Side-chain swaps in a minibinder against a bacterial anaerobic ribonucleoside-triphosphate reductase-activating protein

The starting design was a 67-residue helical minibinder that lay across a mostly loop-built surface of the activating protein. Every structure and effect described here was computed, and none rests on a binding measurement.

Target sequence: MNFHQYYPIDVVNGPGTRCVLFVSGCVHECRGCYNKSTWRLDSGKHFTQEDEDRIIADLQNTVIPRQGLTLSGGDPLHPQNLSAVRQLLLRVQAQCPGKDVWMWTGYTLGELSAEQQEVTALINVLVDGKFVQELKDPSLIWRGSGNQVIHYLR

Starting binder: NPWDEVYDRYRKKAESTDKEDLPVLRRQARRKLRSAYRQVAAANEEEAAELERMMNAALEYIKERQQ

This is the structural model for those sequences.
Amino acid sequence: MNFHQYYPIDVVNGPGTRCVLFVSGCVHECRGCYNKSTWRLDSGKHFTQEDEDRIIADLQNTVIPRQGLTLSGGDPLHPQNLSAVRQLLLRVQAQCPGKDVWMWTGYTLGELSAEQQEVTALINVLVDGKFVQELKDPSLIWRGSGNQVIHYLR
Amino acid sequence: NPWDEVYDRYRKKAESTDKEDLPVLRRQARRKLRSAYRQVAAANEEEAAELERMMNAALEYIKERQQ
């Protein structure tokens, strides 16, 4: 798995203070998405064990405690990202009790494969649906367009 | 200072937001920053004070850009 950006502290991409990982790879080709560089699975940097260890340590930080982890960017549920995302989330569950997980995906909840559902079983909130320019609504919280839905899974 | 990077992200977001949408951005930013403030303040009052200074600066920048 590759990623474009990691924010150790963020307040934009979910509630409270968060660690945020923007993964590479997207199949949705959203019109009006200006970050087309994230569509390639081989774009960005390789996500290593050291990167994973850093995220776990940041979530455990007691000086500026995070509420949780956000997964976004390209698509965390892209089939080629699933193994690395699942591994990260299992560690978060085991080593970061009390931290939530928010995820954005261009897929819809009803179309997820069994393998994708194994990943979403490890998260608290899924914001689903691709950005649709014709439905753009800046007043929506956590969403860019009116087709997107916030699912409170856990 | 970790809050300086957060301020810079709000500044850039405001600069890429149409003027007509800046009031919505400011309202949503206030909600997000207050949520972060309450969560940090429960554990670290000194860092919560730094976050509050950044929060006020970011909200003022967005307000000024509406002009």

The binder's first helix covered target Y7 and the I9 to V12 loop. Its second ran from target P138 past G16 and T17 to P65, making several hydrogen bonds to target backbone, while the following loop and third helix met target V63 and I64. Each mutant was built on the best design so far, the incumbent, and compared with it. Swaps always refer to binder residues.

W3D was predicted to diminish binding sharply. The tryptophan in the first helix had rested against target I9, T17 and I64, and with aspartate there the binder could no longer be placed reliably. A small charged group probably could not replace a broad ring on this largely hydrophobic patch.

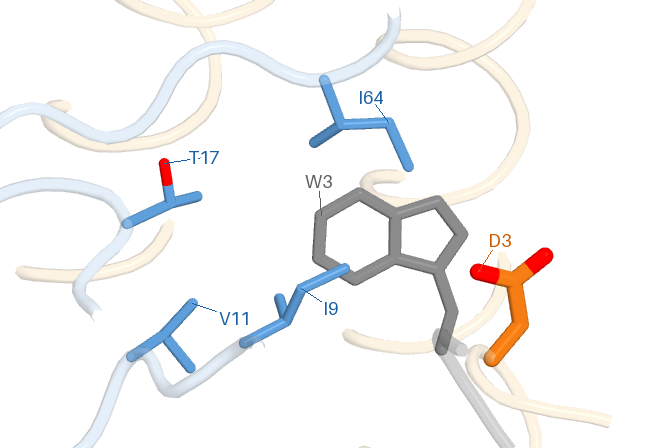
W3D, laid onto the earlier pose near target I9, V11, T17 and I64, with the old side chain gray, the new one orange and target residues blue. Dashes in these pictures mark polar contacts in a single prediction; the discussion ignores those that don't recur across predictions.

With V24M+Q28W, predicted binding was much weaker. In the second helix, methionine pressed against target P138 and S139, which valine had only grazed. But Q28 had hydrogen-bonded to the backbone of target P138, S139 and L140, and tryptophan found no stable contact. Losing those bonds was the likelier cause, though the swaps were not separated.

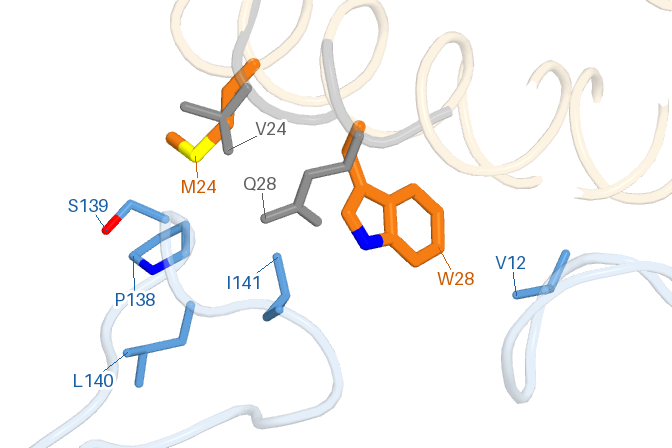
V24M+Q28W beside target P138, S139, L140 and I141.

V6I+V40N gave weaker predicted binding. Isoleucine sat more fully against target I9 and V11, and asparagine gained a hydrogen bond to target T17. Meanwhile, binder W3 lost touch with T17 and binder Q39 lost a hydrogen bond to it, so the new contacts may have come at the expense of better ones.

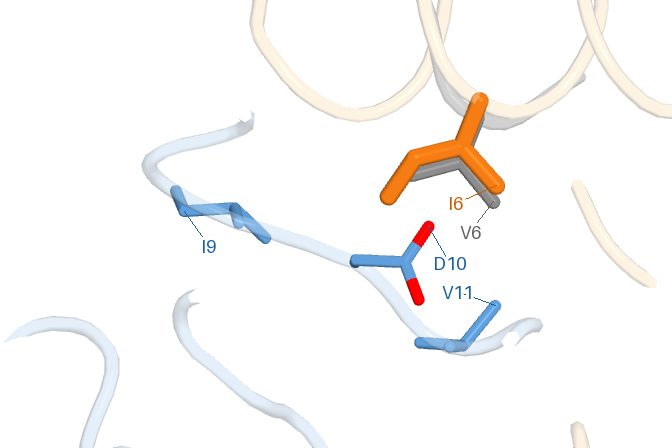
V6I with target I9, D10 and V11.

Predicted binding was far weaker for D21N+Q28E. Asparagine drew back from target P138, and glutamate only skimmed the loop that Q28 had bonded. Glutamine's amide can donate hydrogen bonds to backbone carbonyls, whereas a charged glutamate cannot. That offered a plausible explanation, although D21N may have contributed.

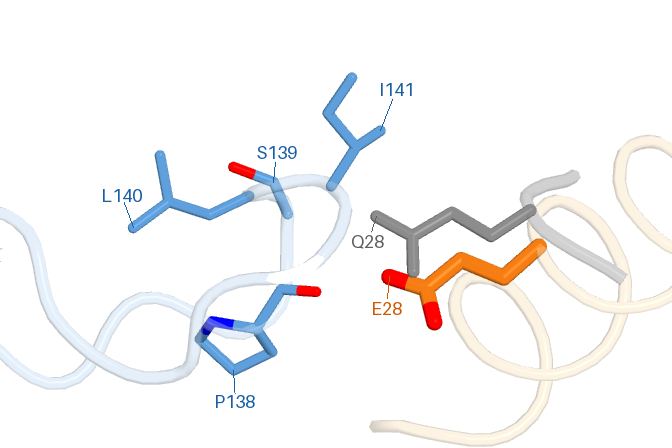
Q28E facing target P138, S139, L140 and I141.

S35Q+L51H was predicted to diminish binding. Serine had hydrogen-bonded to the backbone of target G16, which the longer glutamine merely leaned on, and histidine in the third helix just brushed target V11. Binder Q39 traded bonds to target T17 and P65 for one to Q67, and binder W3 left T17, suggesting a disturbed local fit.

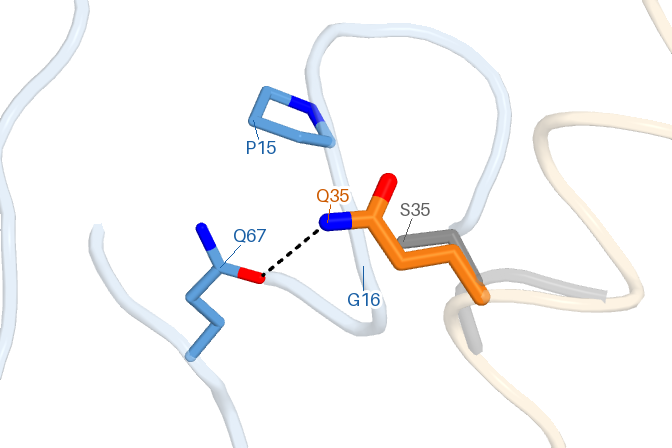
S35Q near target P15, G16 and Q67.

D21E+K32N was predicted to boost binding, and this mutant became the incumbent. Glutamate, one methylene longer than aspartate, reached a salt bridge with target K136 while staying against P138. Asparagine gave up lysine's contacts with target V12 and W142 and hydrogen-bonded to the backbone of V11 instead of V12. Binder Q28 lost its bond to target S139. The salt bridge was an attractive explanation, but neither swap was tested alone.

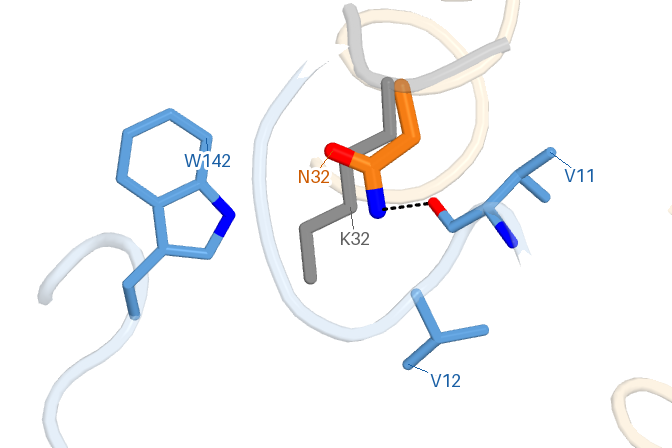
K32N among target V11, V12 and W142.

E47K left predicted binding essentially unchanged and was not kept. Lysine lay against target V63 as well as I64, and binder P2 gained contact with I64, while binder N32 lost its bond to target V11. The tolerated charge reversal suggested that this third-helix position mainly supplied carbon chain to pack with.

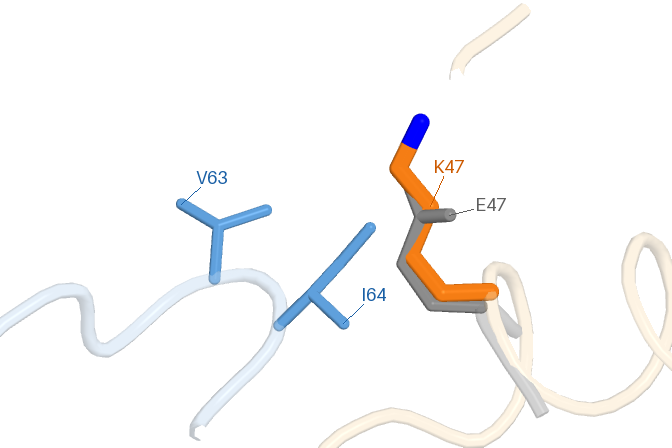
E47K alongside target V63 and I64.

K13H also made no appreciable difference to predicted binding, so the incumbent stayed. Lysine in the first helix had only grazed target V12, and histidine made no lasting contact, so little was probably at stake. Binder Q28 lost its bond to target L140 without evident cost.

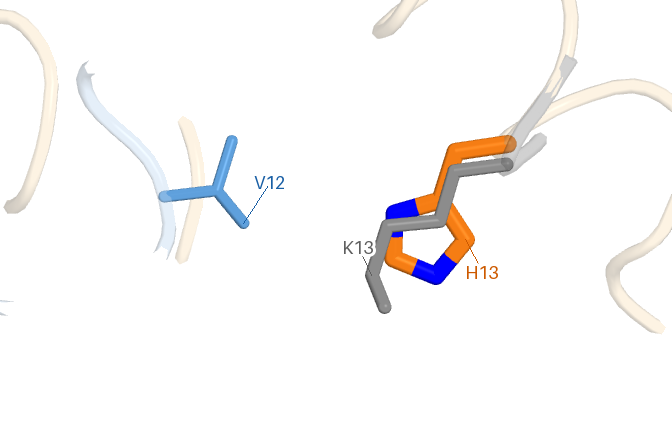
K13H near target V12.

For P2E+N44D, predicted binding was much weaker. Glutamate settled against target I9, but aspartate in the binder's loop lost the hydrogen bond that N44 had made to the backbone of target V63. Binder W3 and Q39 also lost contacts with target T17 and P65, respectively. Replacing an amide donor may have been the problem, as may putting acids near hydrophobic residues.

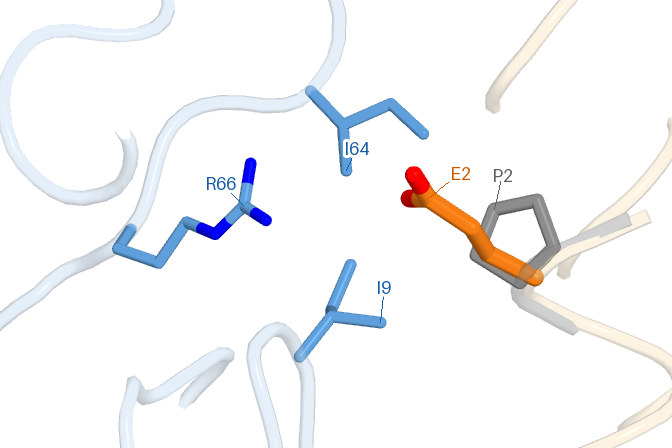
P2E with target I9, I64 and R66.

Q39R was predicted to diminish binding severely. This second-helix glutamine had tied two target loops together, hydrogen-bonding to T17 and to the backbone of T17 and P65. Arginine bonded only to target Q67, and binder W3 slipped off T17. Arginine has donors to spare, so its length and geometry were the likely mismatch.

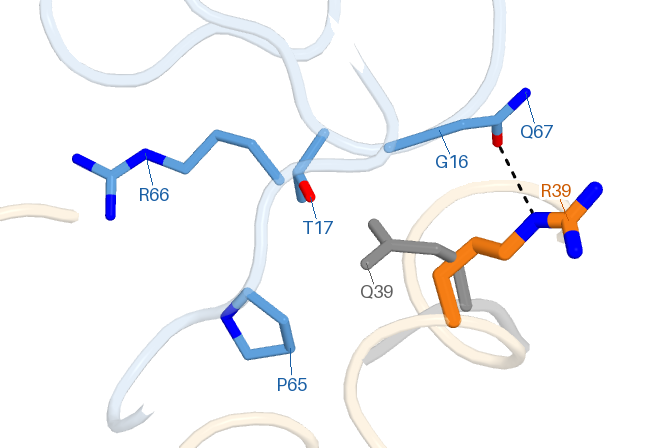
Q39R amid target G16, T17, P65, R66 and Q67.

R9F made predicted binding far weaker. Arginine in the first helix had lain against target Y7, hydrogen-bonded to the backbone of I9 and formed a salt bridge with D10. Phenylalanine, capable of neither polar interaction, turned to target V12. Binder V6 gained contact with target V11, but binder Y10 and N32 lost theirs.

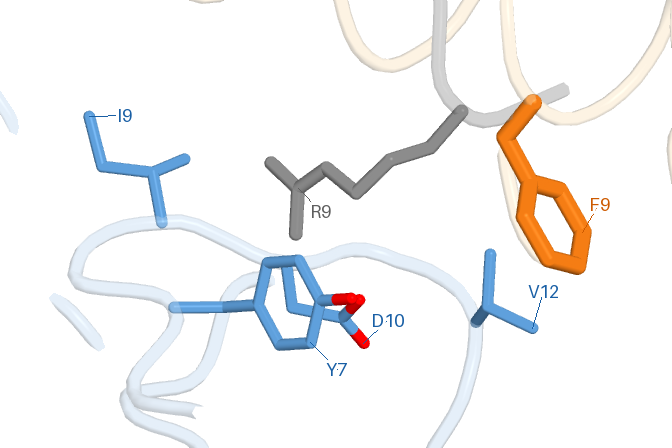
R9F with target Y7, I9, D10 and V12.

Predicted binding was again much weaker with R9H+E47Y. Tyrosine kept the contact with target I64, but histidine, shorter than arginine and mostly neutral, abandoned target Y7, I9 and D10 for V12. Among other shifts, binder E21 lost its salt bridge to target K136. The resemblance to R9F pointed toward position 9.

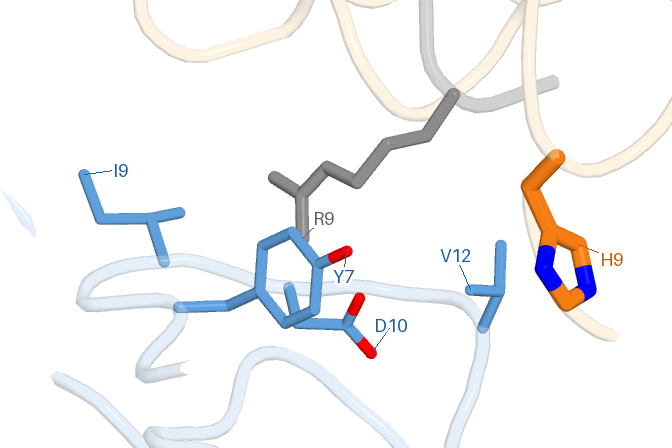
R9H with target Y7, I9, D10 and V12.

R9Q+E47R was predicted to diminish binding greatly. R47 still lay on target I64, and Q9 touched target Y7 and V12 and even hydrogen-bonded to D10. Yet the salt bridge and the bond to target I9 were gone, and, as in the other position 9 mutants, binder Y10 left target V11. Together these results suggested that the site needed arginine's charge and reach, beyond simple polarity.

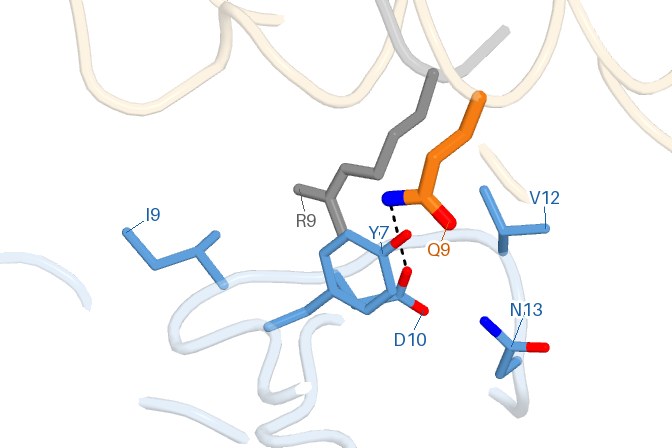
R9Q with target Y7, I9, D10, V12 and N13.

With Q28E+N32S, predicted binding was weaker. Serine preserved the hydrogen bond to the backbone of target V11, whereas glutamate lost those to target P138 and L140. As in the earlier Q28E mutant, the missing amide was the main suspect.

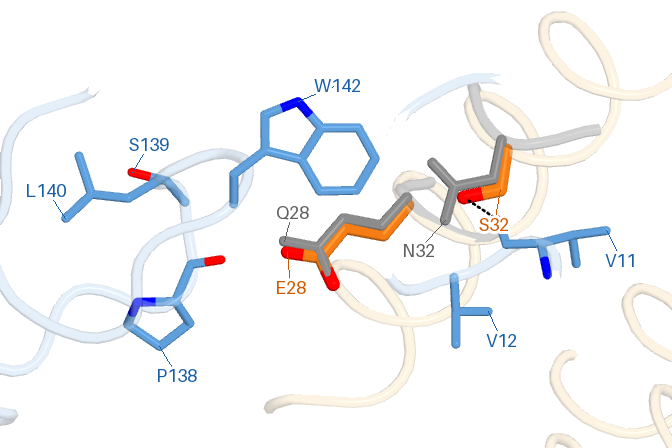
Q28E+N32S with target V11, V12, P138, S139, L140 and W142.

A36G produced much weaker predicted binding. The alanine methyl had nestled against target V11 and G16. Glycine made only glancing contact there, and binder Y10 came away from V11. The swap probably left a gap in a tight interface, and glycine may also have loosened the second helix.

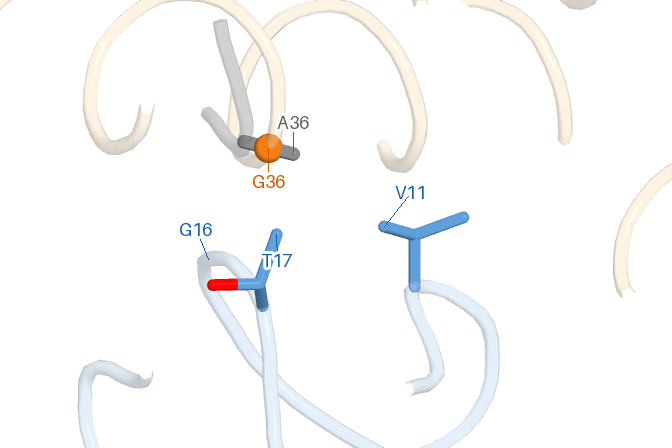
A36G over target V11, G16 and T17.

N32D left predicted binding about the same and was not adopted. Aspartate lost the hydrogen bond to the backbone of target V11 and only skirted V11, V12 and W142. That bond was apparently dispensable, which also strengthened the case against Q28E in the Q28E+N32S mutant.

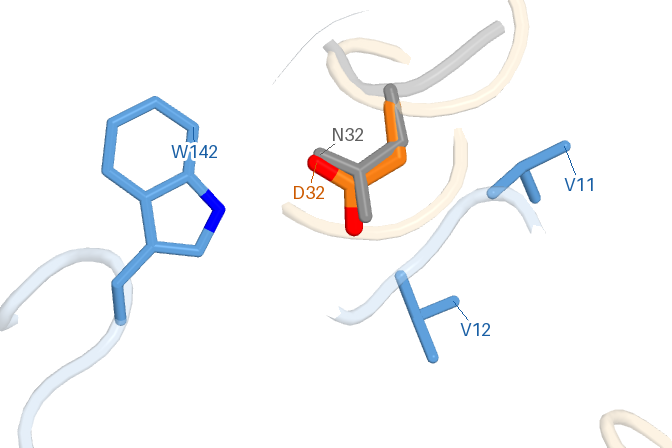
N32D near target V11, V12 and W142.

K13L was predicted to boost binding and became the incumbent. Leucine fitted against target V12, which lysine had hardly reached and histidine had missed, and binder V6 gained contact with target V11. A branched nonpolar side chain plausibly extended the hydrophobic cover that the first helix gave this loop.

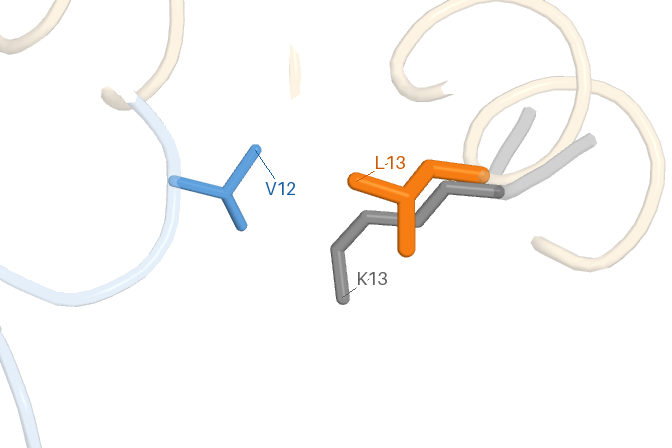
K13L next to target V12.

The best design overall carried K13L+D21E+K32N. Its predicted binding was much stronger than the starting design's, and its interface was modelled with confidence. In that model, binder N32 rested against target W142 without the bond to V11, and binder V24 and R31 touched target P138 and I141, respectively.

Final binder: NPWDEVYDRYRKLAESTDKEELPVLRRQARRNLRSAYRQVAAANEEEAAELERMMNAALEYIKERQQ

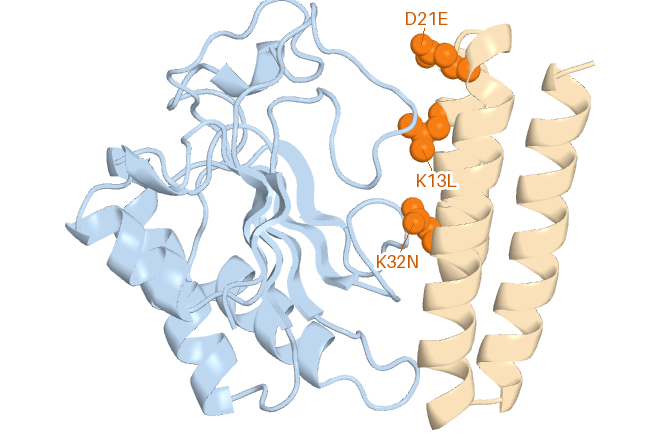
The whole final complex, with the target pale blue, the binder pale orange and the side chains changed from the start as orange spheres.

For this target, the predictions favored hydrophobic cover combined with well-placed polar groups. The cover came from a large aromatic at binder position 3 over target I9, T17 and I64, alanine at 36 against target V11 and G16, and leucine at 13 beside Y10 on target V12. Among polar residues, the clearest preferences were arginine at binder position 9 for target I9 and D10, and glutamine at 39 between target T17 and P65.

Paired swaps gave less certain support to hydrogen-bond donors facing target backbone: binder Q28 for P138 and L140, S35 for G16, and N44 for V63. The same caution applied to glutamate at binder position 21, opposite target K136. Binder positions 32 and 47 allowed some freedom, including changes of charge. The predictions argued against acids in place of the tryptophan or the amides at 28 and 44, longer side chains at 35 and 39, glycine at 36, and trading away the arginine at 9.